The target is an EthD domain-containing protein.

Target sequence: MPVSLQVAYPTRDDTTFDYDYYLTTHMGLVAEHMGPHIQNTVVTKGLAGGPDTPPPFHAIATIVFADQNAMNAAMKASGPVVSDIPNFYNSAPQMLIGEVVG

Starting nanobody, numbered sequentially rather than by an antibody scheme: EVQLVESGGGVVQPGGSLRLSCAASGFTISRASMYWYRQAAGIERELIASIKKSGRIDYADSVKGRFTISRDNSENTMYLQMNSLRAEDTGLYYCVKLEEDRRGGETFYMRKHWGQGTLVTVSS

Predicted starting complex, target first:
Amino acid sequence: MPVSLQVAYPTRDDTTFDYDYYLTTHMGLVAEHMGPHIQNTVVTKGLAGGPDTPPPFHAIATIVFADQNAMNAAMKASGPVVSDIPNFYNSAPQMLIGEVVG
Amino acid sequence: EVQLVESGGGVVQPGGSLRLSCAASGFTISRASMYWYRQAAGIERELIASIKKSGRIDYADSVKGRFTISRDNSENTMYLQMNSLRAEDTGLYYCVKLEEDRRGGETFYMRKHWGQGTLVTVSS
Repeated sequence: MPVSLQVAYPTRDDTTFDYDYYLTTHMGLVAEHMGPHIQNTVVTKGLAGGPDTPPPFHAIATIVFADQNAMNAAMKASGPVVSDIPNFYNSAPQMLIGEVVG
Repeated sequence: EVQLVESGGGVVQPGGSLRLSCAASGFTISRASMYWYRQAAGIERELIASIKKSGRIDYADSVKGRFTISRDNSENTMYLQMNSLRAEDTGLYYCVKLEEDRRGGETFYMRKHWGQGTLVTVSS
């Protein structure tokens, strides 16, 4: 049963987010360290929260794993990825662990 | 079109050796992260070896010291040398490529492309 991790980076008055670093350097670390365990990903830049509405998140990553064991292995390997977050985001991300139902 | 074709599987006795090959086309193997997975009947696929585009190599504990991953860039081929084979090594062995796609700097996709597999049977 596929499971997922979503990592969201909330937009707040004082947050900064380096998109170029995130999409190149940080995603390179994701591929290097977690890639062996990942089924697929999609990572998006926040554009809007609706008509005339600023995006509530700078970015959201959705990472799909084939099963819980794959996610556990990826989490064990994620140290270098988690440690890299301060290089592009000055706050704490939000996380959702889920079951893929659609 | 990306294609991965595994070969070299067969029947071997315990303690024996096999060398698996993965012929790649549609991309340059030295610029991709590549993996070997295996699957025994009724069990989920197991990642057993990886060689990343950085050159970093990792092995599952179950095969460490017995299996060696390598690649030949001139033949665009990845290999898995399997020594000291055991009955639990029986399974279908898959060559896998990690695909990374960056669209206009706003979206990033990552997915795996799988070969069709080559069967390894270790039996006395």

All structures and binding outcomes here are computed predictions, not measurements.

## Design 1: K52T

K52T is expected to strengthen the complex greatly. In the binder's CDR2, Lys52 rests against the target's Glu32 and Pro36. Threonine no longer reaches the proline, but keeps the glutamate contact and adds a hydrogen bond to it. A short hydroxyl side chain may fit here better than a long, flexible one, despite lysine's complementary charge.

Elsewhere, binder Ser50 meets target Pro36 and binder Met110 meets target Val30, while the binder's Arg56 and Arg102 lose their hydrogen bonds to the target. This variant becomes the parent sequence, the base for further mutations.

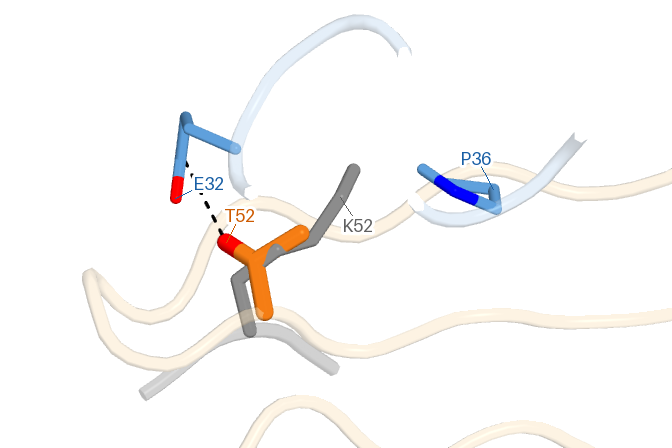
K52T, with the old side chain in gray, the new one in orange, and target Glu32 and Pro36 in blue. Throughout, dashed lines are the polar contacts of just the one model drawn; only those that persist from model to model count as bonds in the text.

## Design 2: S50A

The S50A variant is predicted to bind about as well as its parent. Serine and alanine at this CDR2 position both touch target Pro36, which suggests that the hydroxyl adds little. The parent sequence keeps Ser50.

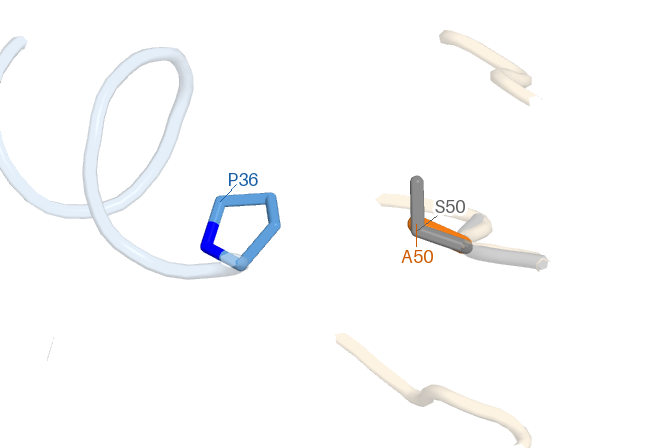
S50A beside target Pro36.

## Design 3: R111Y

With R111Y, modelled binding improves on the parent sequence. Both side chains at this CDR3 position only graze the target's Gln39 and Asn40, so local contacts don't explain the gain. Farther along the loop, binder Arg102 recovers its hydrogen bond to the backbone of target Leu23, possibly an indirect effect on loop shape. R111Y is carried forward.

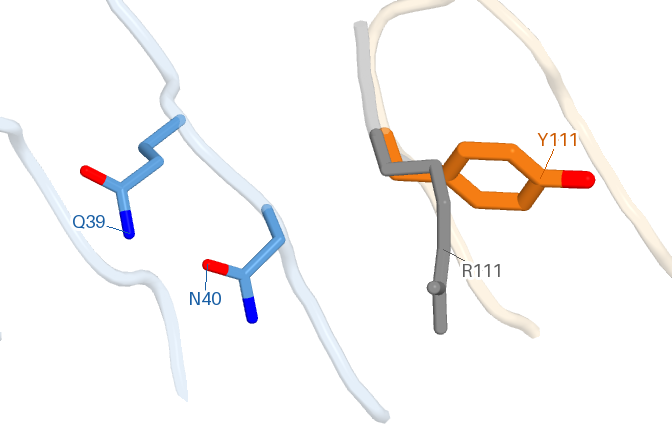
R111Y with target Gln39 and Asn40.

## Design 4: K112H

K112H is expected to weaken the complex. Lys112, in the binder's CDR3, hydrogen-bonds to the target backbone at Gly35, Pro36 and Ile38, where a helix ends. Exposed carbonyl oxygens at helix ends are natural partners for lysine's charged tip. The shorter, usually neutral histidine loses the bond to target Pro36, and new packing by binder Tyr35, Leu98 and Tyr111 apparently fails to compensate. Lysine stays.

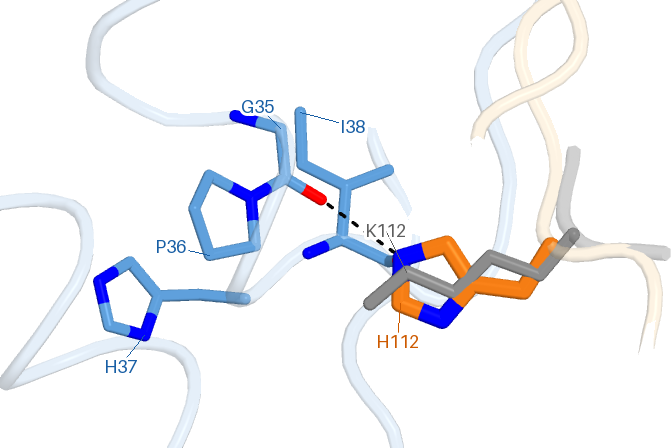
K112H with target Gly35, Pro36, His37 and Ile38.

## Design 5: Y109W and M110L

The variant with Y109W and M110L binds worse in the prediction. This stretch of CDR3 runs alongside a target strand. Tryptophan lies against target Val42 as tyrosine does, and leucine keeps methionine's contact with target Ala31 and its backbone pairing with target Thr41. Leucine even adds packing and hydrogen bonding at that threonine. These contacts don't account for the decline, and neither mutation can be singled out. Both are dropped.

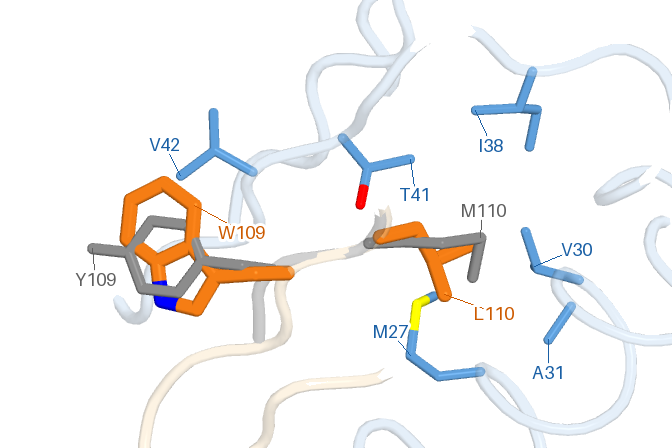
Y109W and M110L with target Met27, Val30, Ala31, Ile38, Thr41 and Val42.

## Design 6: E99V and E100L

With E99V and E100L, predicted binding improves over the parent sequence. In CDR3, position 99 has no lasting contact with the target before or after. Binder Glu100 only brushes target Ala31, whereas Leu100 settles against it, a plausible match between nonpolar side chains.

Binder Arg102 also trades its bond to the backbone of target Leu23 for packing on that residue and a salt bridge with target Asp20. The backbone of binder Ser54 gains a hydrogen bond to target Glu32. The mutations' contributions can't be separated, and both join the parent sequence.

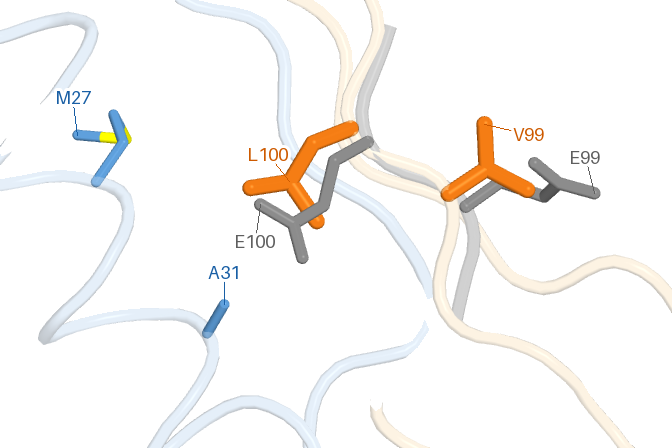
E99V and E100L with target Met27 and Ala31.

## Design 7: T52H

T52H is expected to loosen the complex. Binder Thr52 hydrogen-bonds to the side chain of target Glu32. Histidine bonds to that residue's backbone instead and extends to target Pro36. Meanwhile, binder Ser50 loses touch with the proline, and the backbone of binder Ser54 loses its bond to the glutamate. Like lysine, histidine may be too large to let CDR2 sit closely. Threonine is retained.

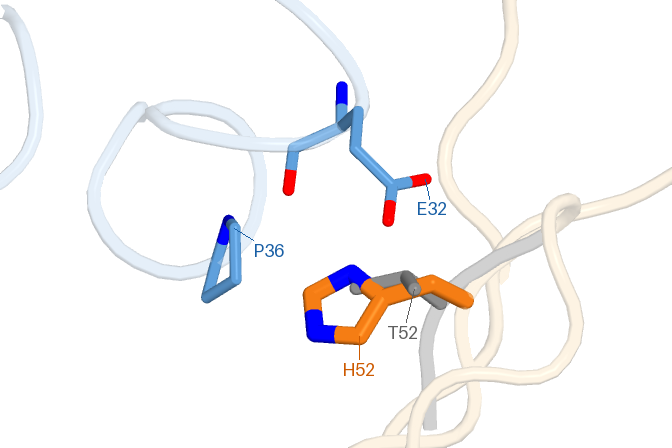
T52H with target Glu32 and Pro36.

## Design 8: E106D

For the E106D variant, computed binding is about the same. This CDR3 residue pairs with target Lys45 backbone to backbone, an interaction that survives shortening the side chain. Aspartate adds some packing against the lysine without evident benefit, and the parent sequence keeps Glu106.

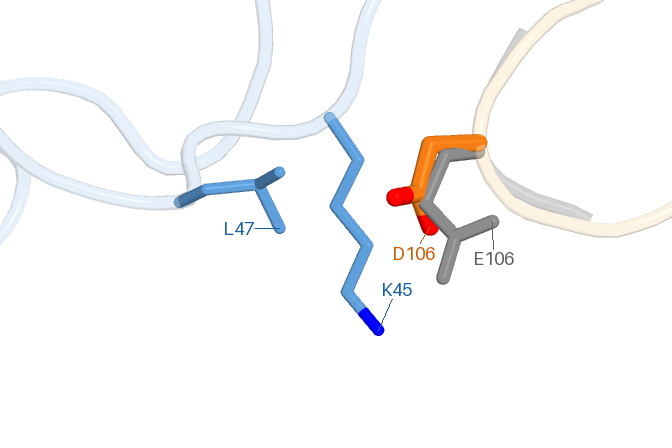
E106D with target Lys45 and Leu47.

## Design 9: E106Y and F108H

With E106Y and F108H, predicted binding falls below that of the parent sequence. In the binder's CDR3, Phe108 covers a hydrophobic patch formed by target Leu23, Met27 and Val43. The more polar histidine packs against only the leucine. Binder Tyr106 reaches target Leu47, both positions keep their backbone pairing, and binder Met110 gains contact with target Thr41. Poorer coverage of the patch could contribute, but either mutation may be responsible. Neither is kept.

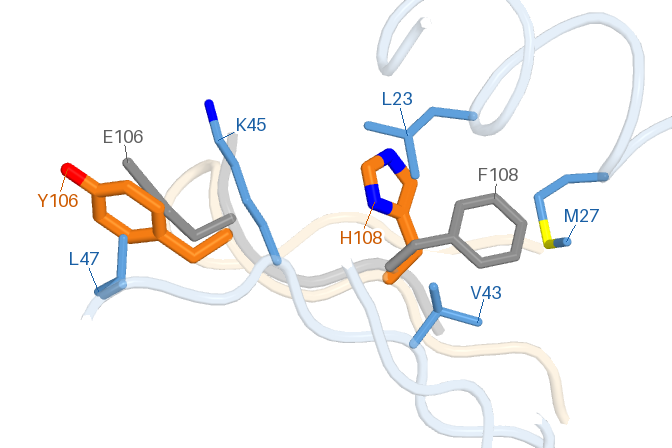
E106Y and F108H with target Leu23, Met27, Val43, Lys45 and Leu47.

## Design 10: F108T and Y109S

Together, F108T and Y109S are expected to leave the complex about as stable as before. Binder Thr108 gives up the hydrophobic patch but still pairs with the backbone of target Val43. Binder Ser109 leaves target Val42 and only skims the neighboring Thr41.

The loop's other contacts shift. Binder Arg102 lets go of target Asp20 and Leu23, and binder Glu106 leaves target Lys45 to lie against Leu23, near the like-charged Asp20. Binder Thr107 gains a backbone bond to target Leu23. This rearrangement may offset the loss of the rings. The parent sequence is unchanged.

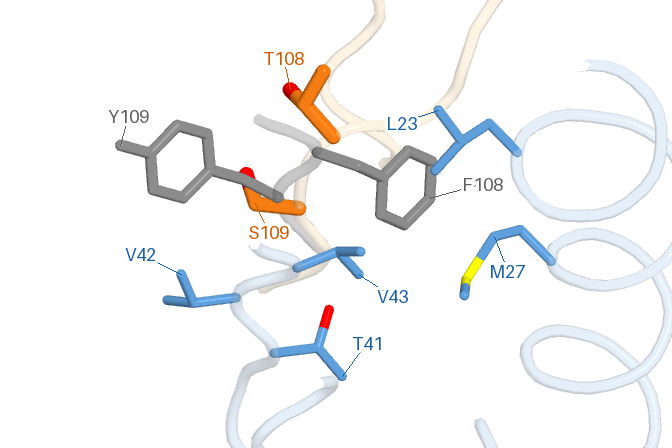
F108T and Y109S with target Leu23, Met27, Thr41, Val42 and Val43.

## Design 11: S54Y

The S54Y variant is predicted to bind less well. In CDR2, Ser54 hydrogen-bonds to target Glu32 through both its hydroxyl and its backbone. Tyrosine merely leans on the glutamate, probably a poor trade next to a carboxylate, which favors hydrogen bond donors. The salt bridge from binder Arg102 to target Asp20 also disappears. Serine stays.

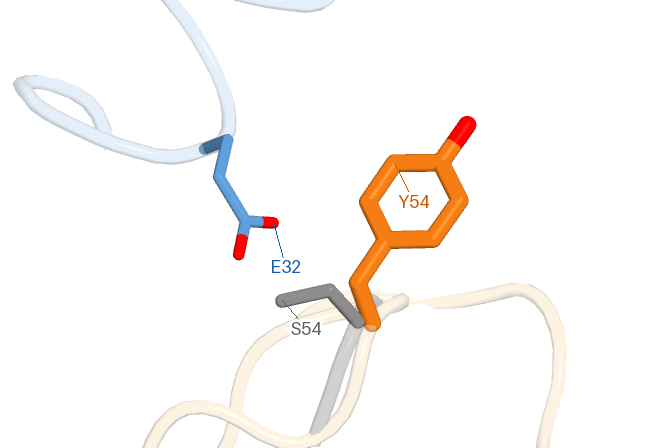
S54Y beside target Glu32.

## Design 12: Y111S

With Y111S, modelled binding deteriorates sharply from the parent sequence. Serine, like tyrosine, makes only glancing contact with target Gln39 and Asn40, so the contacts leave this unexplained. Since tyrosine outranks both arginine and serine, its ring might support the conformation of CDR3. The binder keeps Tyr111.

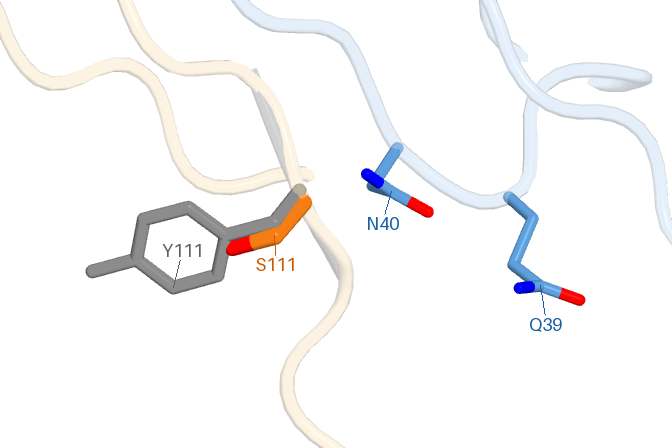
Y111S with target Gln39 and Asn40.

## Design 13: Y35I

Y35I is expected to weaken the complex severely. Both residues at this CDR1 position touch target Pro36. With isoleucine, however, binder Lys112 loses its hydrogen bond to the backbone of target Gly35, and binder Leu98 comes into contact with that glycine. Swapping a flat ring for a branched side chain may change how the helix end sits on the binder. Tyrosine remains.

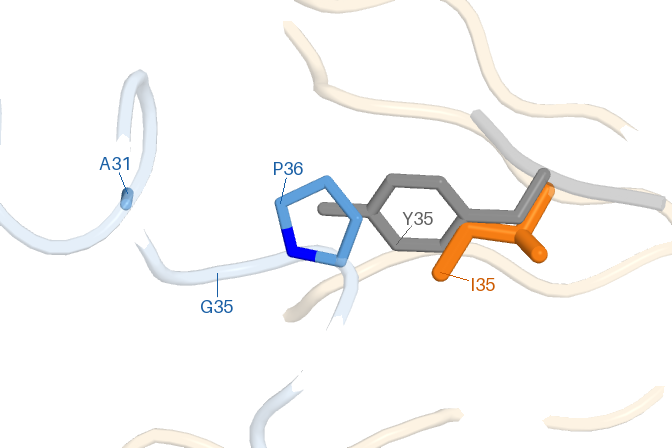
Y35I with target Ala31, Gly35 and Pro36.

## Design 14: S50K and E106D

The variant combining S50K and E106D is predicted to bind far worse. Binder Lys50 still touches target Pro36, and binder Asp106 still pairs with target Lys45, but the bond from binder Lys112 to target Gly35 is gone. Because E106D alone makes little difference, suspicion falls on S50K. Neither is carried forward.

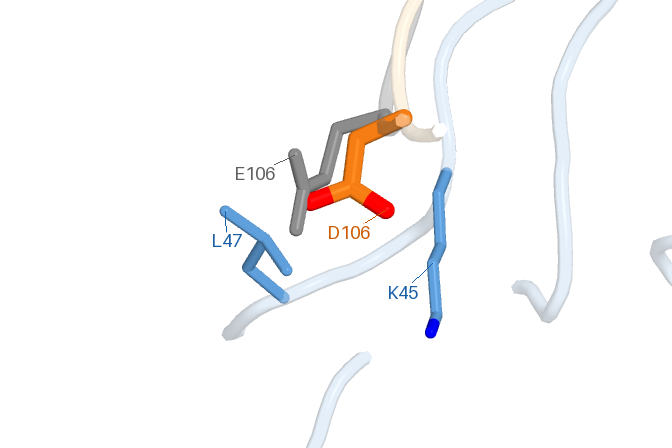
E106D beside target Lys45 and Leu47.

## Design 15: S54N

With S54N, predicted binding stays roughly level with the parent sequence. Asparagine loses the bond from the binder's backbone to target Glu32, but keeps a side-chain hydrogen bond and adds packing there. Set beside S54Y, this suggests that a compact hydrogen bond donor is what counts. The binder keeps Ser54.

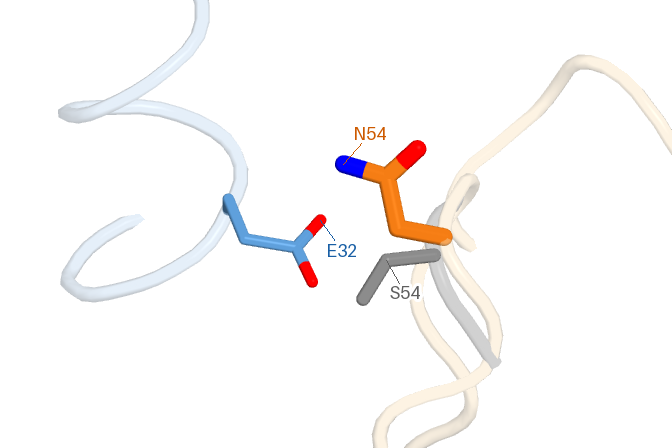
S54N beside target Glu32.

## Design 16: Y109T

Y109T is expected to make little difference to the complex. Binder Tyr109 lies against target Val42, while threonine hardly reaches target Thr41 or Val42. As in design 10, this ring appears dispensable, perhaps because neighboring backbone bonds hold the strand in place. The mutation is not adopted.

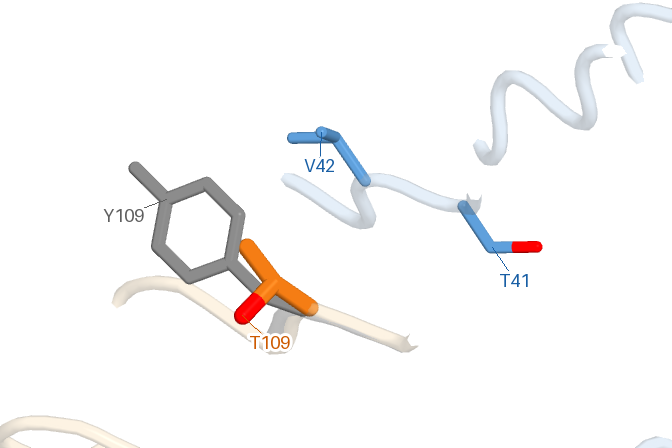
Y109T with target Thr41 and Val42.

## Design 17: L100W

The L100W variant binds much worse in the prediction. Binder Leu100 sits against target Ala31, but tryptophan lands on target Met27 instead. Binder Arg102 loses its hold on target Asp20 and Leu23, and the backbone of binder Ser54 no longer bonds to target Glu32. The large ring seems to disturb the fit, undoing contacts gained in design 6. Leucine stays.

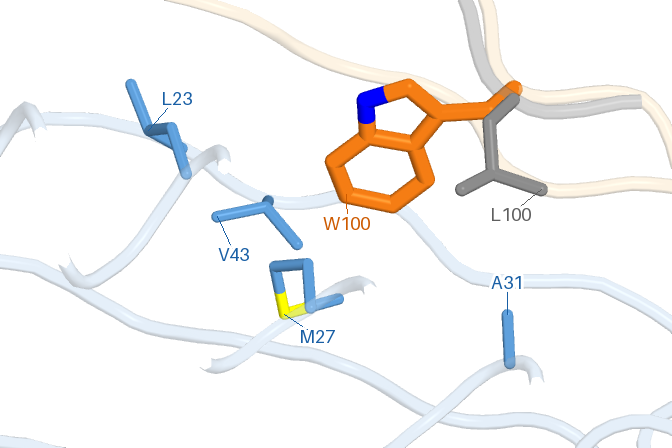
L100W with target Leu23, Met27, Ala31 and Val43.

## Design 18: S50K

With S50K alone, computed binding drops far below that of the parent sequence, so this mutation is enough to account for design 14. Lysine keeps the contact with target Pro36, but binder Lys112 again loses its bond to target Gly35. It now presses on the proline, while binder Leu98 touches the glycine. A site that accepts serine or alanine may not accommodate lysine's length or charge. Serine is retained.

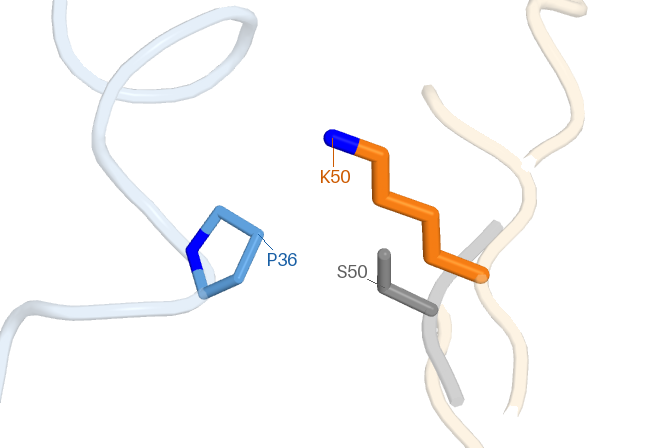
S50K beside target Pro36.

## Design 19: L98F

L98F is expected to weaken the complex greatly. In the parent's CDR3, Leu98 nestles against target Ala31. With phenylalanine, the binder can't be placed reliably on the target, so there are no new contacts to interpret. Crowding against the helix is plausible but remains a guess. The mutation is dropped.

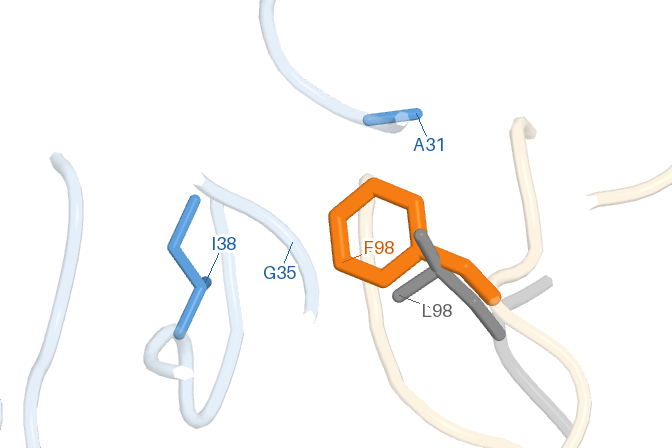
L98F with target Ala31, Gly35 and Ile38.

## The resulting sequence

The best-ranked variant is design 6, which carries K52T, E99V, E100L and R111Y. It is predicted to bind far better than the starting nanobody, and its interface is modelled with confidence.

Final sequence: EVQLVESGGGVVQPGGSLRLSCAASGFTISRASMYWYRQAAGIERELIASITKSGRIDYADSVKGRFTISRDNSENTMYLQMNSLRAEDTGLYYCVKLVLDRRGGETFYMYKHWGQGTLVTVSS

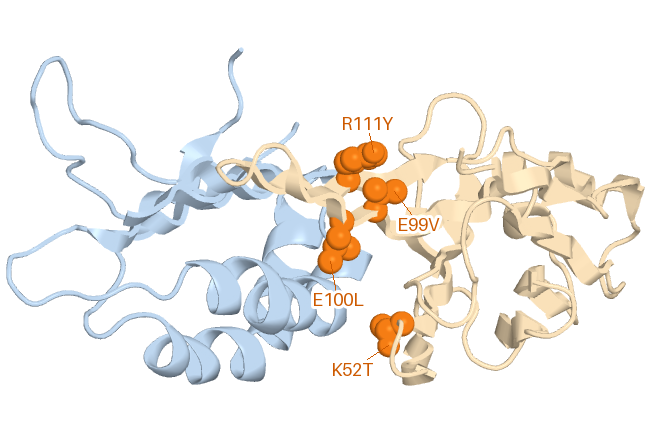
The whole final complex, with the target in pale blue, the binder in pale orange, and side chains that differ from the start as orange spheres.

## What this target wants from a binder

The predictions favor a close fit around the target's helical stretch from Ala31 to Pro36. At the helix end, they prefer binder Lys112 bonding to the backbone, with Tyr35 and a small residue at position 50, serine or alanine, against the proline. Target Glu32 is best served by compact hydrogen bond donors: threonine at binder position 52, and serine or asparagine at 54. Target Ala31 suits the medium-sized hydrophobic side chains of binder Leu98 and Leu100.

Along the target strand, binder positions 106, 108 and 110 pair through their backbones with the target's Lys45, Val43 and Thr41. Some side chains here can vary, especially at binder position 109, although Y109W with M110L and E106Y with F108H are both disfavored. Tyrosine is preferred at binder position 111 despite its scant contact.

The predictions argue most consistently against added bulk at binder positions 50, 52, 54, 98 and 100, and against mutations that cost the binder its hydrogen bonds from position 112 to the target backbone.